Reshaping a nanobody against glucosamine-6-phosphate deaminase

A histidine, able to donate or accept hydrogen bonds, sits in a loop of bacterial glucosamine-6-phosphate deaminase where a nanobody's third binding loop (CDR3) meets it. All structures here are modelled, so read every effect on binding as a prediction.

Target: MLNFTLTDNYAEMSTLAAKRVAQALERKPDLVMALPTGGTPIGLLQEMSRMARDNEADFSRAYSFNIDEYIPLTKDDPQSYYWFLENYFYQHANLPVENRFVPDVLAADLAVECARYERMIQDHGNFDLAVLGIGHDGHIGFNEPHSTHSPVCHVIDLNDETIEANARFFERREDVPRQAITLGMGTILKSKEIVLIANGESKAHVMKQLYECTAIDPLFPASFLLLHPDVTIICDREAASLIPSLR

Starting nanobody: QVQLQESGGGLVQAGGSLRLSCTASGRTDSIVAMGWFRQAPGKDREFVAAIFIASGYTDNAGSVKGRFTISRDNAKNTVYLQMNSLKPEDTAVYYCAADEGPLYGHSGDDIYWGQGTQVTVSS

In silico complex, binder last:
């Protein structure tokens, strides 16, 4: 069941999402979580970091799993999703290095690595809390519109539009990632609780589509969230601007 | 909902210097990276330099390495492009860009562009 929560702006969305993480952490100090990357979660991650610095949240026993990562970007690459989480959250919180998980994108056999990552998640009891972003086309992680979807961690070939968008930040085209590892929607749906965050007018259409969604459609991957009993969608006024009933 | 304002362009003799600035306003809390691109007459827009907001990591196009330096004012959403040892081939409209996606955006992630500022290098 999708529960929409409207906030007035990006800062309120971020603060509310951080409070949800802190509440989950209070109930379970060894919280197992999946965290998002990108522009939308910056405020969330910064508020979590502030809570850690101010001793309002104690992440010393928590676990964090990347939802996805670009192949071949490693933990030390400034363009990797792991490095993003390190710079906005991990280095500002007391979450132990050994509790920070990302797929090994340089593994000799990536199918074996994906299976290993799935087993590691399962061995930690699956996620207590998954915090998600959403793409304008409804994608979650790298689970993009497609007629079929892997339910588990898998390698995905990036589409040409994504590669071209990324290429403008590279001098050499051979340095642009062409593949990624992503958790499948099945693994994400095993979470006890899901929080999805969305901000800005660029998300208004996808938020309206999700709000009106009544059927699972593999060409709209966020529709898989209809299968989950505990999904909270936190959005700001701009992202909700095309949904009159939330006003 | 991000607005970018560039300044600092103009006419300069070869070997001279210019400093461009770009200030982001509006919904800037989710900007991951900012950068500079340029477009010479009859050419495609090309990458010049970028800076990552969290780390301060910078990258420069090979054609400008050692001559151009990108930097950021930590207290403001302003990036600078210091252009030294300018050459006639640096003549172009320079555009500021801001990226809200994880540096490598998915389809449909927002990139915002400024209006551009003309840099002309005379021989």
């Amino acid at each position: 069941m999708l529960n929409f929560t409207l906030t007035d702006n990006y800062a309120e969305m971020s603060t509310l999402a951080a409070k949800r993480v802190a509440q989950a952490l209070e109930r379970k100090p060894d919280l197992v979580m999946a965290l998002p990357t990108g522009g939308t979660p910056i405020g969330l991650l910064q508020e979590m970091s502030r809570m850690a610095r101010d001793n309002e949240a104690d992440f010393s026993r928590a676990y964090s799993f990347n939802i996805d990562e670009y192949i071949p970007l490693t933990k030390d690459d400034p363009q990797s999703y792991y490095w993003f989480l390190e710079n906005y959250f991990y280095q500002h919180a007391n979450l132990p290095v050994e509790n920070r998980f990302v797929p090994d994108v340089l593994a000799a056999d990536l199918a074996v690595e994906c299976a290993r990552y799935e087993r590691m998640i399962q061995d930690h009891g699956n996620f207590d809390l998954a915090v998600l972003g959403i793409g304008h086309d409804g994608h979650i992680g790298f689970n993009e519109p497609h007629s079929t979807h892997s339910p588990v961690c898998h390698v995905i070939d990036l589409n040409d539009e994504t590669i071209e968008a990324n290429a403008r930040f590279f001098e050499r085209r051979e340095d642009v990632p062409r593949q990624a590892i992503t958790l499948g929607m099945g693994t994400i749906l095993k979470s006890k609780e899901i929080v999805l965050i969305a901000n800005g007018e660029s998300k208004a259409h996808v938020m309206k589509q999700l709000y009106e969604c009544t059927a699972i459609d593999p060409l709209f991957p966020a529709s898989f969230l209809l299968l989950h009993p505990d999904v909270t969608i936190i959005c700001d006024r701009e992202a909700a601007s095309l949904i009159p009933s939330l006003r | 909902q991000v607005q970018l304002q560039e300044s600092g362009g103009g006419l300069v003799q070869a070997g001279g210097s210019l400093r461009l600035s770009c200030t982001a306003s509006g919904r800037t809390d989710s900007i991951v990276a900012m950068g500079w691109f340029r477009q010479a007459p009859g050419k495609d827009r090309e990458f010049v330099a970028a800076i990552f907001i969290a780390s301060g990591y910078t990258d420069n196009a090979g054609s400008v390495k050692g001559r151009f330096t990108i930097s950021r004012d930590n207290a403001k959403n302003t990036v600078y492009l210091q252009m030294n040892s300018l050459k006639p081939e640096d003549t172009a409209v320079y555009y500021c860009a801001a990226d809200e996606g994880p540096l490598y955006g998915h389809s449909g992630d927002d990139i915002y562009w400024g209006q551009g500022t003309q840099v002309t290098v005379s021989s």

Numbering is sequential along each chain, with no antibody scheme. Replacements are always in the nanobody, and each trial is compared with the working design, the best so far.

1. What do Tyr104→Phe and Asp110→Leu do in CDR3? Predicted affinity is lower. Tyr104 lay against target Tyr70, Gln79 and Asn166, while Asp110 hydrogen-bonded to target Ser202. Leucine cannot make that bond, but with no reliable pose the cause stays uncertain.

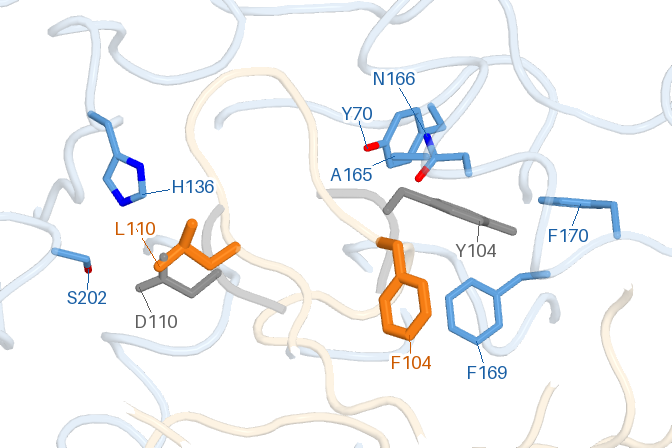
Tyr104→Phe and Asp110→Leu near target Tyr70, Asn166 and Ser202, with old side chains gray, new ones orange and target residues blue. Here and below, any dashes link polar atoms that lie close in one sampled model; only those that persist from model to model count as bonds in the text.

2. How does Ser30→Ile fare in CDR1? The modelled interaction gets stronger, and this becomes the working design. Both residues touch target Tyr10 and Gly39, but isoleucine probably offers the ring more nonpolar surface. Binder Val32 and Phe52 gain contacts with target Phe84 and Pro78, respectively, although binder His106 loses its hydrogen bond to target His139.

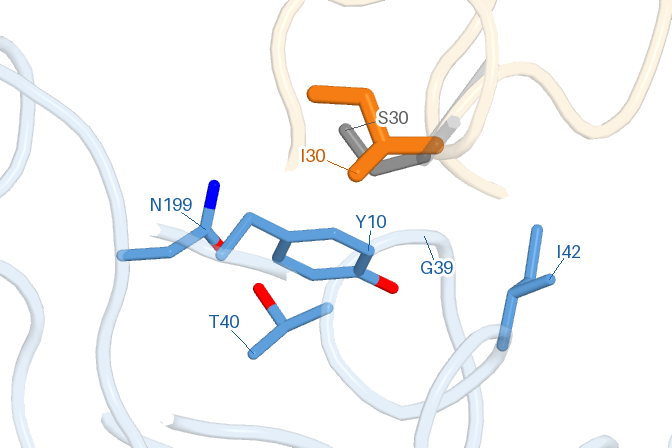
Ser30→Ile beside target Tyr10 and Gly39.

3. What follows from Val32→Gly in CDR1 with His106→Glu in CDR3? The nanobody is predicted to bind far worse. Val32 rested on target Phe84, and His106 on target Phe142. Either aromatic contact may be missed, but the model finds no dependable arrangement to inspect.

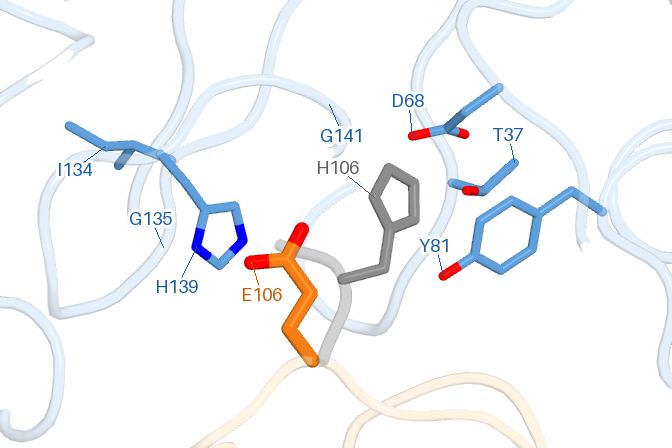
His106→Glu near target Tyr81, His139 and Gly141.

4. Suppose CDR1 takes Arg27→Gly and Ile30→Ala? Predicted binding is reduced. Arg27's salt bridges to target Asp236 and Glu238 disappear, while the smaller Ala30 still touches Tyr10 and Gly39. New contacts elsewhere apparently cannot offset the lost charge pairing, the lost bulk, or both.

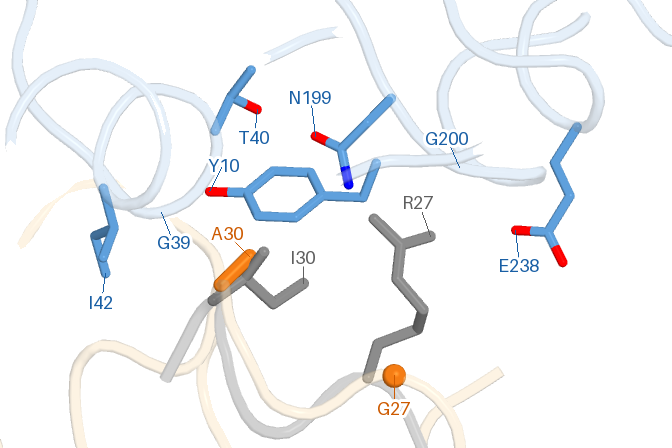
Arg27→Gly and Ile30→Ala near target Glu238, Tyr10 and Gly39.

5. What about His106→Ser with Gly108→Leu in CDR3? The pair is predicted to destabilize the complex greatly. Position 106 leaves target Phe142 and only brushes Ala165. Gly108 lay loosely by target His136, His139 and Lys203, whereas leucine just grazes Arg168, suggesting that the loop is displaced.

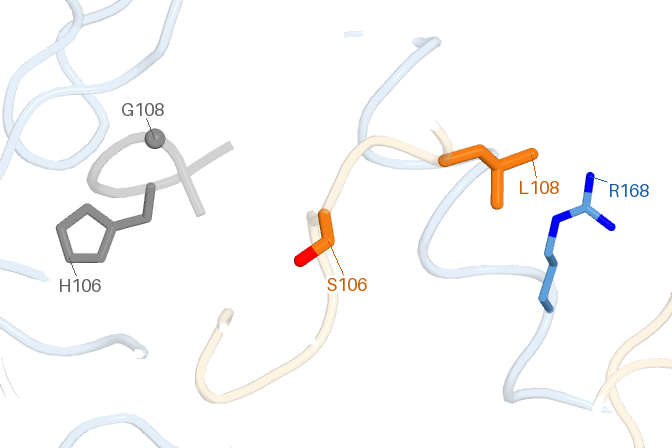
His106→Ser and Gly108→Leu with target Arg168, the old binder overlaid on the new pose.

6. Where do Asp29→Glu in CDR1 and Asp110→Tyr in CDR3 lead? Predicted affinity is much lower. Asp29 touched target Tyr10 and Asp110 bonded to Ser202, and their successors cannot be placed reliably. As in trial 1, a bulkier, uncharged residue replaces Asp110, which casts suspicion there without proving it.

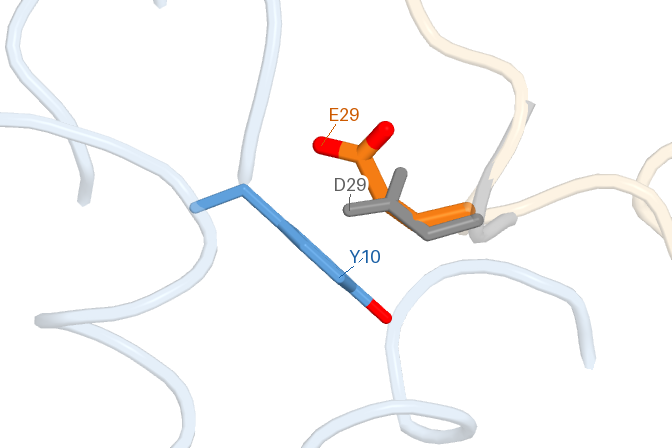
Asp29→Glu beside target Tyr10.

7. How do Ile30→Asp and His106→Gly compare? The modelled interaction gets weaker. Asp30 keeps target Tyr10 and Gly39 and adds a hydrogen bond to Asn199, but Gly106 gives up Phe142 for glancing contacts. The new bond may not repay the loss of packing surface.

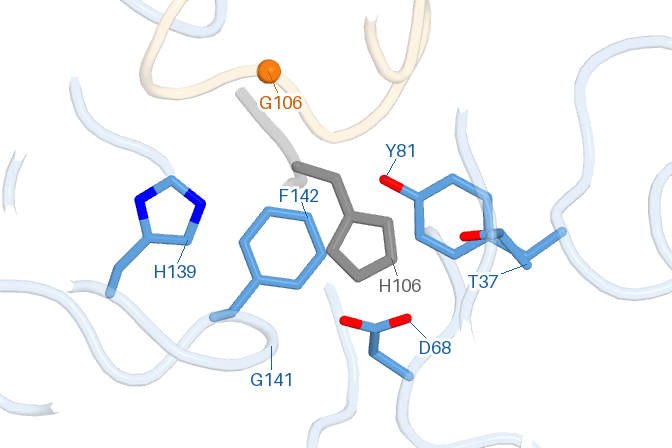
His106→Gly near target His139 and Phe142.

8. And if His106→Ser comes with Gly108→Arg? Predicted binding is improved, and the working design takes both. Ser106 merely skims target Tyr70, but Arg108 now covers Phe142 and His139, hydrogen-bonds to the Gly141 backbone and forms a salt bridge with Glu144. Binder Asp110 also bonds to target His136. Only position 108 differs from trial 5, so arginine clearly outperforms leucine here, probably by combining reach with positive charge.

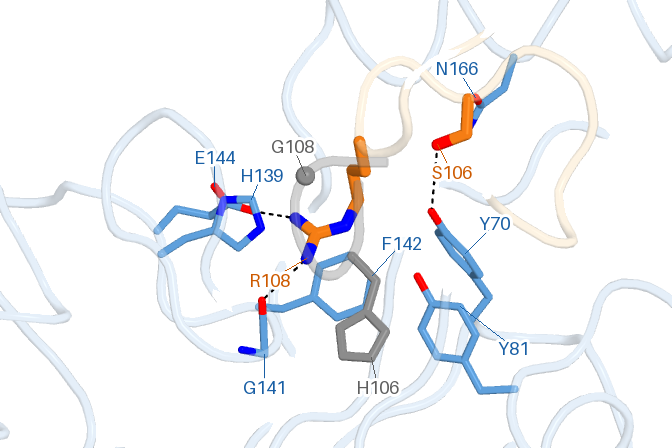
His106→Ser and Gly108→Arg among target Tyr70, His139, Gly141, Phe142 and Glu144, with the old binder superimposed.

9. What does Leu103→Asn do in CDR3? The design is predicted to bind worse. Leucine nestled against target Tyr70, Gln79 and Asn166, while the similarly sized but polar asparagine only grazes Thr37 and Gly38. Binder Arg108 gains a salt bridge to target Glu161, but Asp110 loses both hydrogen bonds. Leucine's nonpolar packing may hold the loop in register.

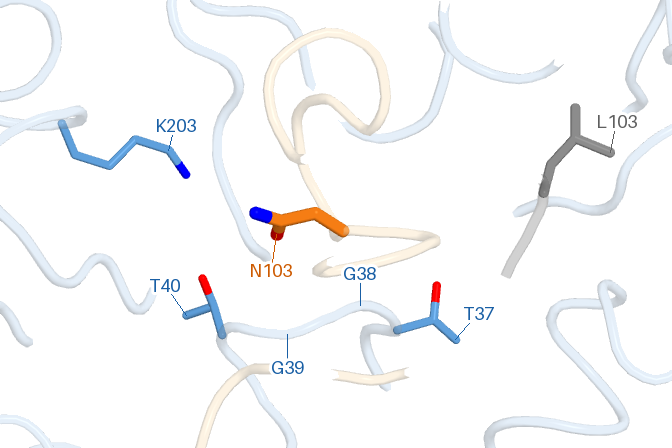
Leu103→Asn near target Thr37 and Gly38, the old binder overlaid on the new pose.

10. What comes of Gly105→Val with Arg108→Gln? The modelled interaction gets much weaker. Valine, like glycine, touches target Ala165 and Asn166 only lightly. Neutral Gln108 keeps none of arginine's contacts, and binder Asp110 again loses both bonds. The missing arginine is a likely cause, though valine may also restrict the loop's backbone.

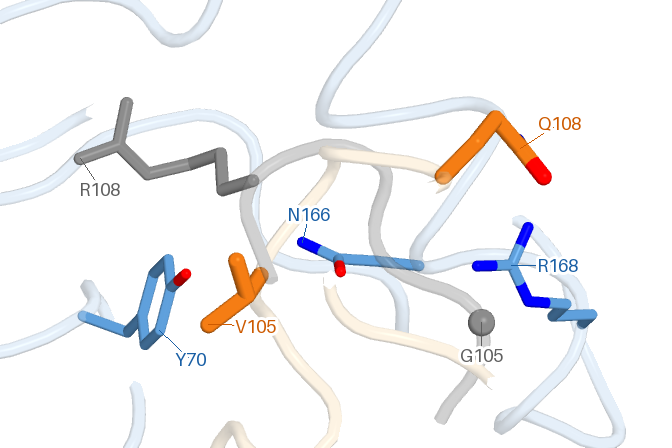
Gly105→Val and Arg108→Gln near target Tyr70, Asn166 and Arg168, with the old binder superimposed.

11. How does Asp29→Glu fare alongside Gly101→Asp in CDR3? Predicted affinity is higher, and both enter the working design. Glu29 stays on target Tyr10. Where glycine had no lasting contact, Asp101 leans on target Tyr81 and hydrogen-bonds to it. Binder Arg27 also bonds to target Asn199, and framework Trp113 meets target Phe169. Asp101 looks the likelier contributor, but neither replacement is tested alone.

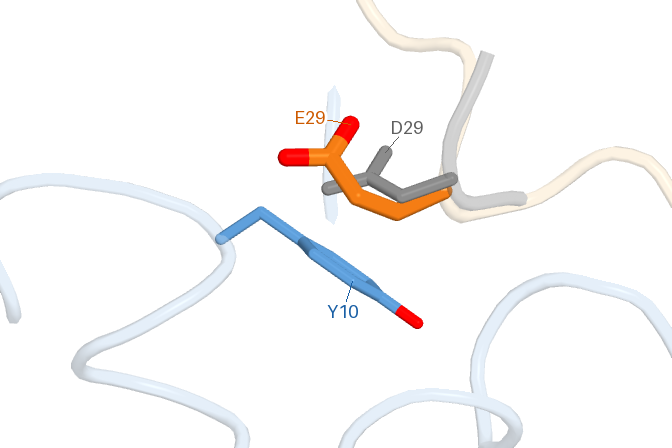
Asp29→Glu next to target Tyr10.

12. What happens with Glu100→Lys in CDR3? Predicted binding is sharply reduced. Glu100 hydrogen-bonded to target Gly39, backbone to backbone, which lysine could also do, so that contact does not explain the result. No trustworthy pose emerges, though repulsion from nearby target Lys203 is conceivable.

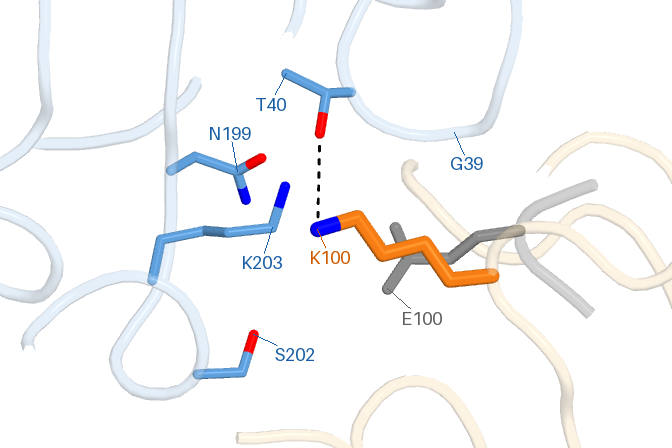
Glu100→Lys near target Gly39, Ser202 and Lys203.

13. And Glu100→Asn? Predicted binding is essentially unchanged, and Glu100 stays. Asparagine keeps the backbone bond to target Gly39. Negative charge thus seems dispensable, pointing to lysine's positive charge or length as the trouble in trial 12.

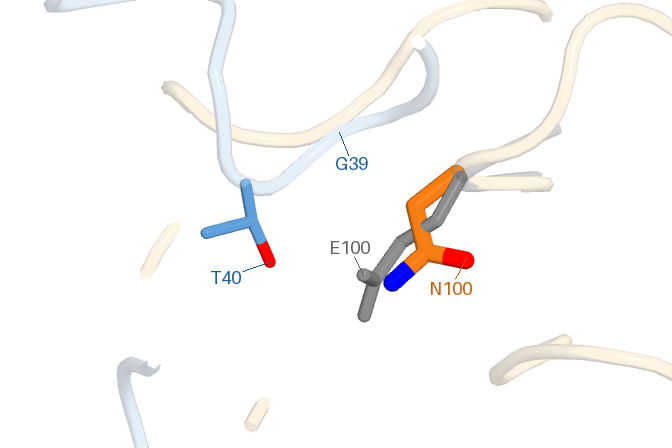
Glu100→Asn beside target Gly39 and Thr40.

14. What do Tyr104→Phe and Ser107→Pro bring to CDR3? Predicted affinity is about the same, so neither is kept. Phe104 loses tyrosine's backbone bond and close contact with target Gln79, while Pro107 settles against Thr162 and Ala165, where serine made only light contact with the helix. Loss and gain may cancel. Phe104 being tolerated here adds to the suspicion of Leu110 in trial 1.

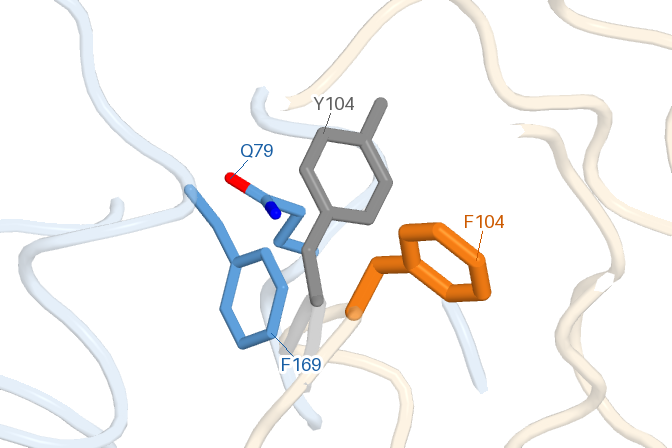
Tyr104→Phe near target Gln79 and Phe169.

The best design is that of trial 11, carrying Asp29→Glu, Ser30→Ile, Gly101→Asp, His106→Ser and Gly108→Arg. It is predicted to bind far better than the start, with a confidently modelled interface.

Final nanobody: QVQLQESGGGLVQAGGSLRLSCTASGRTEIIVAMGWFRQAPGKDREFVAAIFIASGYTDNAGSVKGRFTISRDNAKNTVYLQMNSLKPEDTAVYYCAADEDPLYGSSRDDIYWGQGTQVTVSS

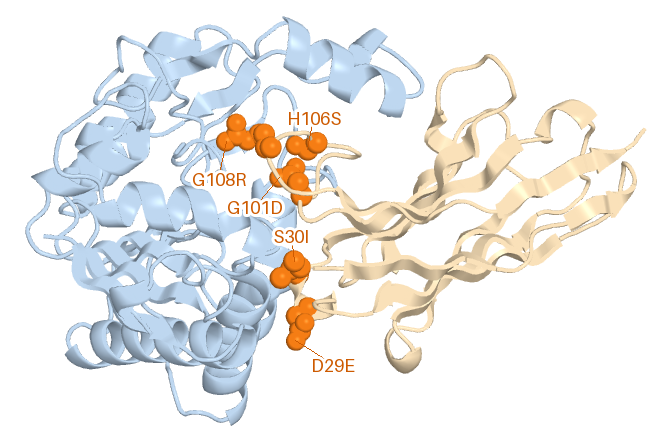
The final complex, with the target pale blue, the binder pale orange and side chains that differ from the start as orange spheres.

The predictions favor nonpolar side chains against the target's tyrosines: binder Ile30 on Tyr10 and Leu103 on Tyr70. They also favor binder Arg108 reaching target His139, Phe142 and Glu144. With support only from paired replacements, they favor Arg27 facing target Asp236 and Glu238, Asp101 bonding to Tyr81, and Asp110 bonding to His136 and Ser202.

Binder position 100 accepts glutamate or asparagine, and 106 can be small when Arg108 is present. The models argue against lysine at 100, asparagine at 103 and leucine at 108, and more tentatively against glutamine at 108, bulky uncharged residues at 110, and glycine at 27 or 32.